# Fitting a nanobody to an Imm70 immunity protein

How do you cover a surface where aromatic rings sit right beside charged groups? Rings reward close, nonpolar packing, while charges are costly to bury without a partner. That is the problem posed by our target, an Imm70 family immunity protein from Galliscardovia ingluviei, or possibly one domain of it. Every structure and outcome here is a computed prediction, and none is a laboratory measurement.

Here is the target: MPIKVWVQDDSKHSCTVGSFAYGNAFFATVCTRLEDGVWGSRFPMVMNYLSWFRTEVEWLSQALLELEVIKRELSALPASDVVWVVDLPEVKPPYDVGGDSEAVNLAEFFTTVDGKNLIDELMDLLAYGQQIDSHVLKNYVYDPYID

And here is the starting binder, a 126-residue nanobody: QVQLVESGGGLVQAGGSLRLSCAASGNIFSNYQMGWYRQTPGSQRELVATILLGEGFKAGNTNYVDSVKGRFTISGDNAKNTVYLQMSSLKPEDTAVYYCNLYMADEEYGRNYDYWGQGTQVTVSS

In silico complex, binder last:
Amino acid sequence: MPIKVWVQDDSKHSCTVGSFAYGNAFFATVCTRLEDGVWGSRFPMVMNYLSWFRTEVEWLSQALLELEVIKRELSALPASDVVWVVDLPEVKPPYDVGGDSEAVNLAEFFTTVDGKNLIDELMDLLAYGQQIDSHVLKNYVYDPYID
Amino acid sequence: QVQLVESGGGLVQAGGSLRLSCAASGNIFSNYQMGWYRQTPGSQRELVATILLGEGFKAGNTNYVDSVKGRFTISGDNAKNTVYLQMSSLKPEDTAVYYCNLYMADEEYGRNYDYWGQGTQVTVSS
Repeated sequence: MPIKVWVQDDSKHSCTVGSFAYGNAFFATVCTRLEDGVWGSRFPMVMNYLSWFRTEVEWLSQALLELEVIKRELSALPASDVVWVVDLPEVKPPYDVGGDSEAVNLAEFFTTVDGKNLIDELMDLLAYGQQIDSHVLKNYVYDPYID
Repeated sequence: QVQLVESGGGLVQAGGSLRLSCAASGNIFSNYQMGWYRQTPGSQRELVATILLGEGFKAGNTNYVDSVKGRFTISGDNAKNTVYLQMSSLKPEDTAVYYCNLYMADEEYGRNYDYWGQGTQVTVSS
């Protein structure tokens, strides 16, 4: 099932992240590479709310600042440092579940299903939610034609 | 269908304490979040605190708006589907109607559910 992130009060403003395993890899990589394996220790709004189901309006400003730091720090790490399983950073999936194979760093590695940079799209959604005073939601999307 | 029942509001002197409770009943998913909001006449409802609940590893995580940090504590009891707001060092500006909120998402069909209690009045006299 693909994962979707959208602005509650204007649901056309959205992005689709891809499979469950791929969407979780973004957060697993942040935890392992940027938080020393302690989930949410540096980026609590991204890791506990954006990764959950609802990021309240009150948290959007901080979540956006956290993503800016995440993007900058992941840009300094090679794409090969991606983490698919939080406690087992050497484990690879049995097949390619996504990502930009030509990416030189982790900030470029993560893409949406339509090929846009994932971090940039998430930052755009959070900024728009802040602008219109709307929560940002995340859930799995049932689509009988895709998954 | 989910129902929320709030209790524990009342009148208290500045510097005092109150404990609010919100019991949730009905068809509640394995992972959800709850929070407390408050509202004064003529103002928008504002968030006070949130707690993540359920069976996931994020369950038990809390967050607070700056105006209540160090004075208010949100906690939950998953077995009872109940959250509490322990309010200490109360100030007159904490006077408001306090609302319980429960939010959950249906992961299987991508549906979102947002439930509100009817509110409980907290009045802090100077």

We number sequentially along each chain, without an antibody scheme. The target offers helical N48, Y49 and W59, loop residues W39, W52, F53, R54 and E56, and strand residues L137 through Y140. The binder meets them with its framework and its three loops, CDR1, CDR2 and CDR3. Each trial alters the best design so far, which we call the parent.

## Q33R

Bearing the Q33R substitution in CDR1, the binder is predicted to bind less strongly. The glutamine hydrogen-bonds to target E56. Arginine turns that into a salt bridge, packs against target Y49 and bonds to the backbone of target R54. So why the loss? It also brings its positive charge close to that of R54, and the repulsion may outweigh the gains. Elsewhere, binder N112 loses target W6. We keep the parent.

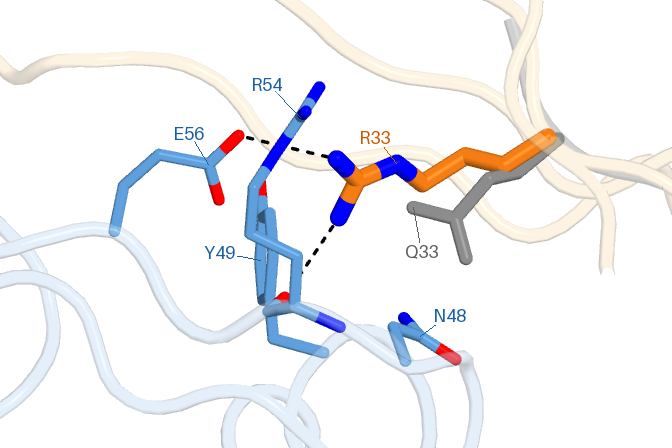
Q33R near target Y49, R54 and E56, with the old binder laid onto the new pose, the old side chain gray, the new one orange and target residues blue. These views use one predicted model apiece and draw its polar contacts as dashes; the discussion ignores those that don't recur across predictions.

## Y103F

For Y103F, in CDR3, the predicted call is better. Both rings pack against target F53, R54 and L137, so the contacts alone do not explain it. Perhaps the tyrosine hydroxyl pays to shed its water without finding a partner. F103 goes forward.

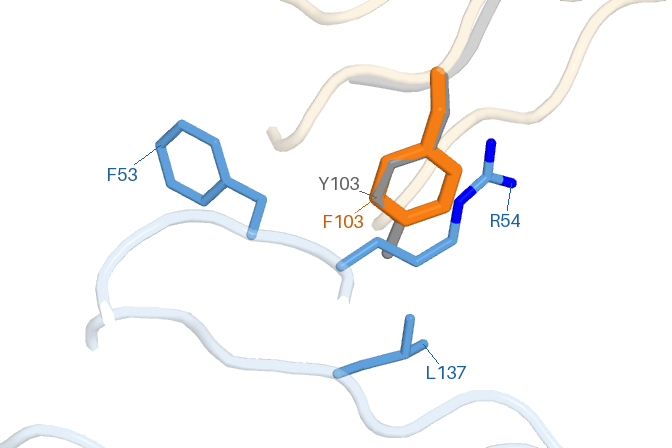
Y103F beside target F53, R54 and L137.

## Q33M, L52P, F57R and K58Y

We modify the binder through Q33M in CDR1 and L52P, F57R and K58Y in CDR2, and its predicted affinity falls sharply. No reliable bound arrangement emerges. In the parent, Q33 bonds to target R54 and E56, L52 lies against target N48, Y49 and W52, and F57 and K58 both touch target W39. Methionine cannot reproduce those hydrogen bonds, and proline constrains the backbone, but we cannot single out a cause. The parent stays.

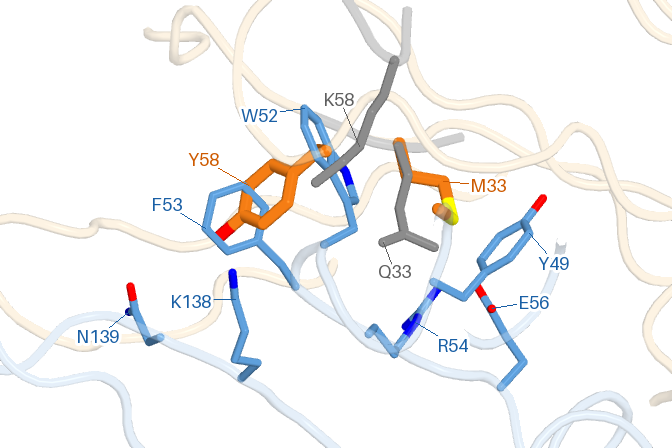
K58Y and Q33M, overlaid on the parent's pose, near target Y49, W52, R54 and E56.

## N31S, T50L, A105W and E107D

The variant with N31S in CDR1, T50L in CDR2, and A105W and E107D in CDR3 gives a large predicted affinity loss. It cannot be placed with confidence. In the parent, N31 touches target W52, T50 bonds to target Y49, and A105 and E107 rest on target F53. A lost hydroxyl, a bulky tryptophan or shortened side chains could each be responsible. None goes forward.

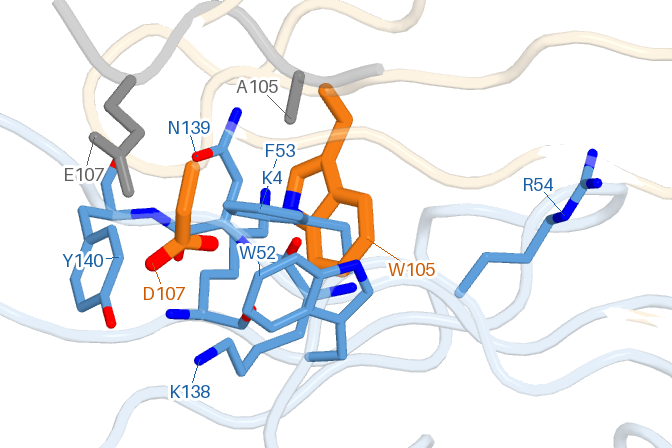
A105W and E107D, overlaid on the parent's pose, near target F53, N139 and Y140.

## T50Y

With T50Y alone on the binder, predicted affinity is greatly decreased relative to the parent. This CDR2 threonine hydrogen-bonds to target Y49 and nestles against Y49 and E56. With tyrosine, the model finds no convincing complex. Tyrosine has a hydroxyl too, but at the far end of a ring, so space is probably the problem. That would also fit the leucine we just saw here. T50 stays.

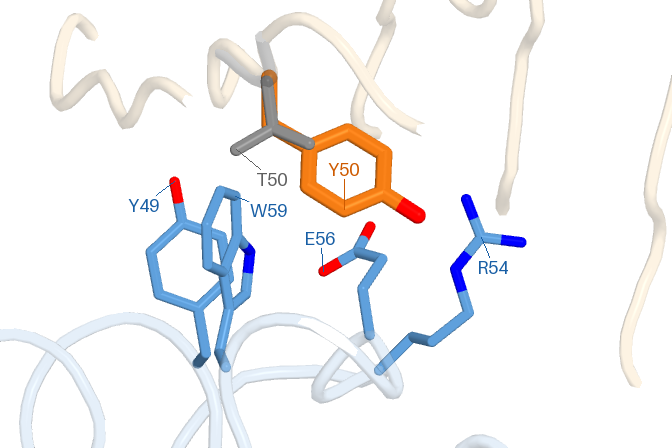
T50Y, overlaid on the parent's pose, near target Y49, R54, E56 and W59.

## L52I

For the L52I variant, predicted binding deteriorates. This CDR2 leucine reaches target N48, Y49 and W52, whereas isoleucine keeps only W52. The two are isomers, but isoleucine branches nearer the backbone and apparently cannot spread across the same surface. We keep the parent.

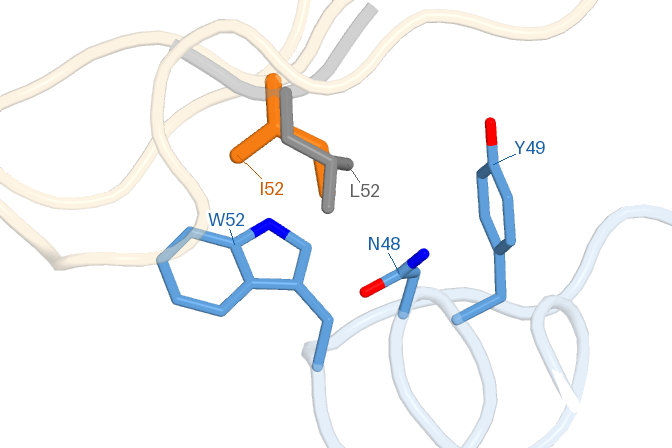
L52I beside target N48, Y49 and W52.

## N31Y, Y32R, F57Y and G110R

Bearing N31Y and Y32R in CDR1, F57Y in CDR2 and G110R in CDR3, the binder is predicted to bind far less strongly. Its placement becomes uncertain. In the parent, N31 rests on target W52 and Y32 only grazes it, F57 meets target W39, and G110 skims target N139 and Y140. Added bulk and positive charge may disturb these edges, though their effects cannot be separated. The parent stands.

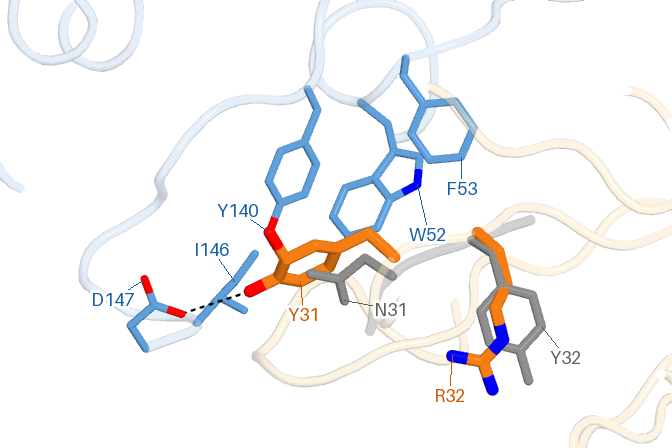
N31Y and Y32R near target W52, F53 and Y140.

## Y32I, L52I, K58Y and F103D

For Y32I in CDR1, L52I and K58Y in CDR2, and F103D in CDR3, the predicted call is far worse. No dependable complex appears. We know L52I is unfavorable alone. Beyond that, K58Y removes the lysine that bonds to target S51, and F103D puts a small charged group where a ring packs on target F53, R54 and L137. Both are plausible costs, and neither is isolated. We discard the set.

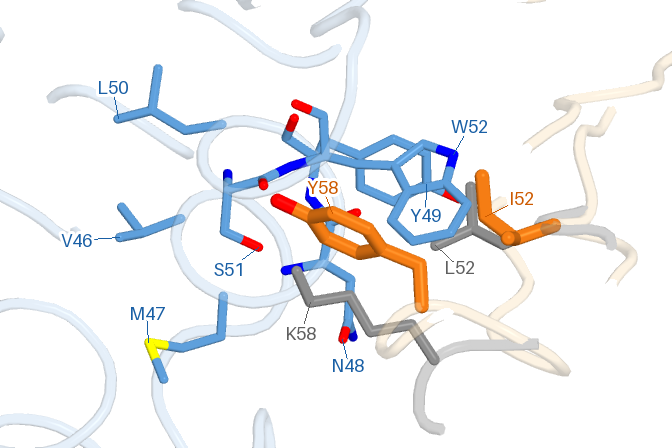
K58Y and L52I, overlaid on the parent's pose, near target N48, Y49, S51 and W52.

## Y32G, F57S, A105D and G110N

We modify the binder through Y32G in CDR1, F57S in CDR2, and A105D and G110N in CDR3, and predicted affinity drops steeply. There is no trustworthy pose to inspect. Serine offers target W39 much less surface than phenylalanine, aspartate brings a charge toward target F53, and moving glycines can reshape loops. Any of these might contribute. The parent is unchanged.

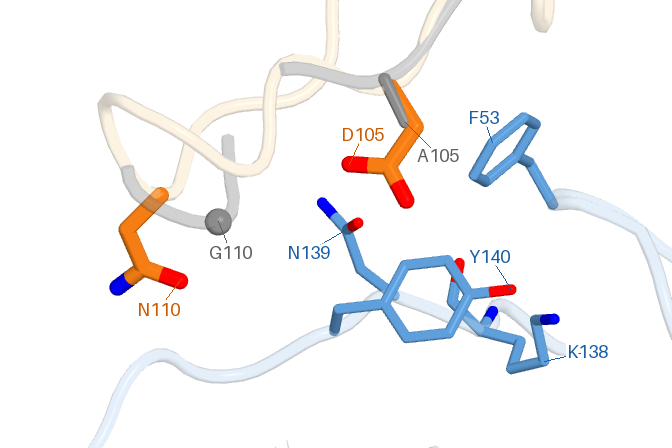
G110N and A105D, overlaid on the parent's pose, near target F53, N139 and Y140.

## D106A

Variant D106A, in CDR3, gives a predicted affinity loss. The aspartate residue makes a backbone hydrogen bond to target N139, while alanine holds no lasting contact. Binder E107 also lets go of target F53 and Y140, although binder N31 picks up F53. Alanine has the same backbone atoms, so we infer that the aspartate side chain helps position the loop. D106 stays.

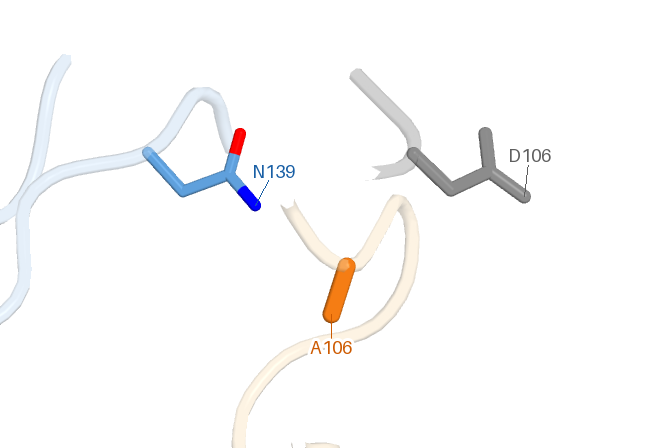
D106A beside target N139.

## Q33K, L53F, F57Y and G110S

With Q33K in CDR1, L53F and F57Y in CDR2, and G110S in CDR3, predicted affinity is far below the parent's. The model cannot settle on a complex. Lysine could put positive charge near target R54, as arginine does. But binder L53, which just brushes target W52, also grows, and the residues facing target W39 and N139 change too, so the cause stays open. We keep the parent.

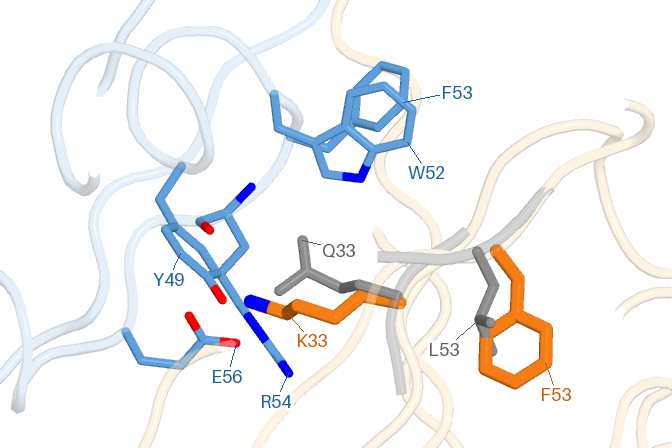
Q33K and L53F, overlaid on the parent's pose, near target W52, R54 and E56.

## F57R

For the F57R variant, predicted binding improves. Like phenylalanine, this CDR2 arginine packs against target W39, and it adds a salt bridge to target D87. Binder N61 also gains a hydrogen bond to target N48. Arginine probably suits the spot because its flat, charged end can lie against a ring with an acid nearby. Notice that this same substitution belongs to an earlier set that fares badly: a group's result does not describe each member. R57 goes forward.

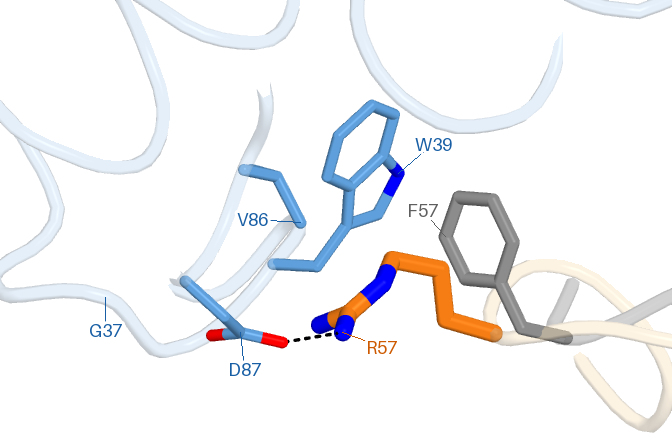
F57R beside target W39, V86 and D87.

## L52F

Bearing L52F in CDR2, the binder is predicted to bind more strongly. Leucine touches target N48, Y49 and W52, and phenylalanine here touches just Y49 and W52, so the gain may come from a better fit among rings. The neighbors adjust as well. Binder K58 trades target W39 for N48, binder T50 leaves target E56, and binder Q33 switches from the backbone of target R54 to its side chain. F52 joins the parent.

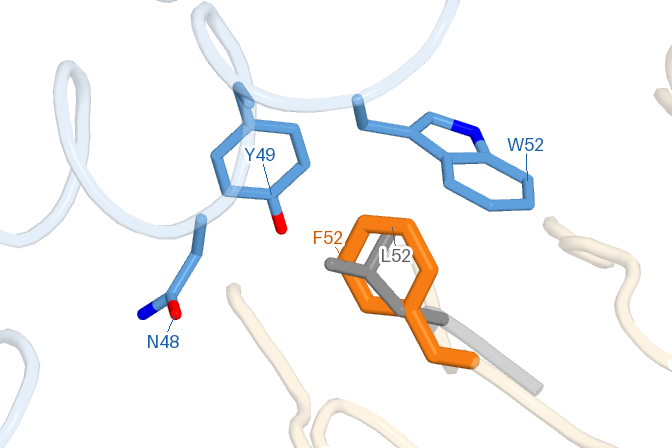
L52F beside target N48, Y49 and W52.

## K58N, A105G, E108D and R111E

For K58N in CDR2 with A105G, E108D and R111E in CDR3, the predicted call is better. Asparagine gives up lysine's contacts with target S51 and W52, but stays against target N48 and bonds to its backbone. Glycine only brushes target F53, where alanine packs. Position 108 remains marginal near target M1, and position 111 keeps its backbone bond to target N139 despite the charge reversal.

Meanwhile, binder N31 gains a hydrogen bond to target W52, and binder F103 loses target L137. New polar contacts, loop flexibility or a more negative charge might help, but no one substitution can take the credit. All four go forward.

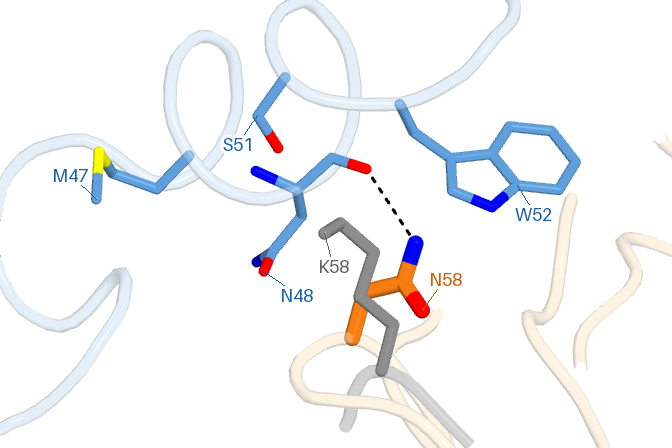
K58N beside target N48, S51 and W52.

## E107Y

We modify CDR3 through E107Y, and predicted affinity holds about steady. Glutamate and tyrosine both pack against target F53 and Y140. This position seems to need reach more than a particular charge or ring. With no clear gain, E107 stays.

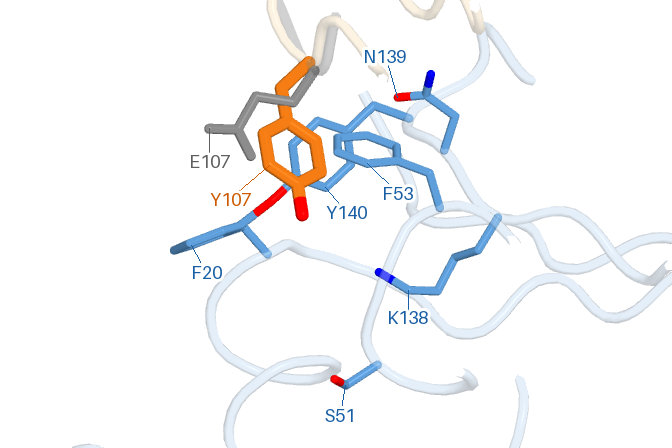
E107Y near target F53, N139 and Y140.

## F52P

Variant F52P gives a large predicted affinity loss. In the current parent, this CDR2 ring covers target N48, Y49 and W52, and with proline no credible complex forms. Proline probably both removes that packing and strains the loop. We keep F52.

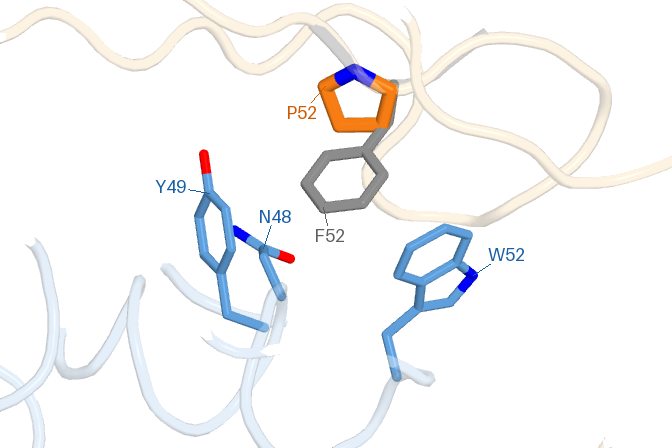
F52P, overlaid on the parent's pose, near target N48, Y49 and W52.

## F52L

With F52L on the binder, restoring the original CDR2 leucine, predicted affinity is decreased relative to the parent. Leucine touches the same target N48, Y49 and W52, presumably less fully than a ring. Binder N58 gains a bond to target W39, but binder N31 slips from hydrogen bonding to simple packing on target W52, F103 loses W52, and Q33 returns to the backbone of target R54. The preference for phenylalanine holds in both directions, and F52 stays.

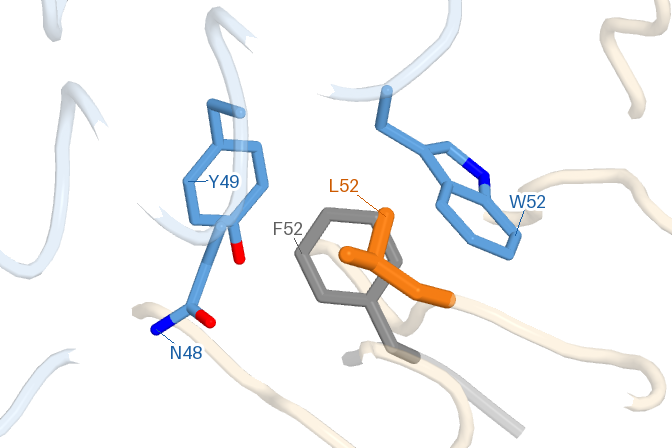
F52L beside target N48, Y49 and W52.

## What this target asks of a binder

The best design carries L52F, F57R, K58N, Y103F, A105G, E108D and R111E. It is predicted to bind far better than the start, with a confidently modelled interface.

Here is its sequence: QVQLVESGGGLVQAGGSLRLSCAASGNIFSNYQMGWYRQTPGSQRELVATIFLGEGRNAGNTNYVDSVKGRFTISGDNAKNTVYLQMSSLKPEDTAVYYCNLFMGDEDYGENYDYWGQGTQVTVSS

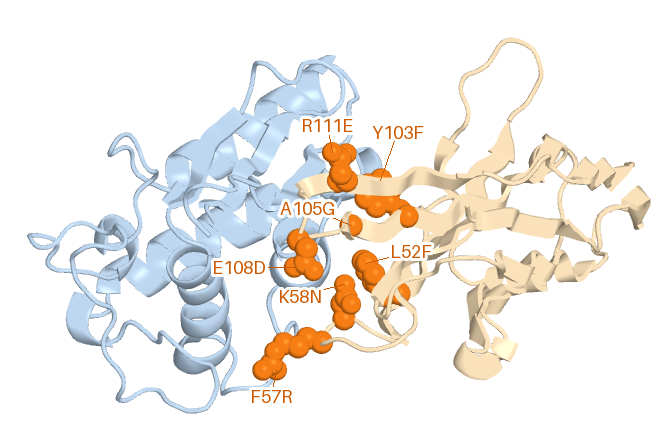
The whole final complex, with the target pale blue, the binder pale orange and side chains that differ from the start as orange spheres.

The predictions favor phenylalanine at binder positions 52 and 103, covering target Y49, W52 and F53 between them. They favor arginine at binder 57 against target W39, although its bridge to target D87 is absent from the final model, where it touches target V86.

Around these, they favor small, polar T50 at target Y49 and neutral Q33 at target R54 and E56. Binder N101 and D114 also engage R54, and framework L47, N63 and V65 cover target W59, though no trial tests these. Binder N58 and N61 bond to target N48, while E111 and N112 hold target N139. Aspartate is preferred to alanine at binder 106, perhaps for loop shape, and 107 accepts glutamate or tyrosine.

What the predictions advise against is positive charge at binder 33, bulk at 50, and isoleucine or proline at 52. They favor well-fitted rings on this target's aromatic surface, with polar groups placed where they find a partner.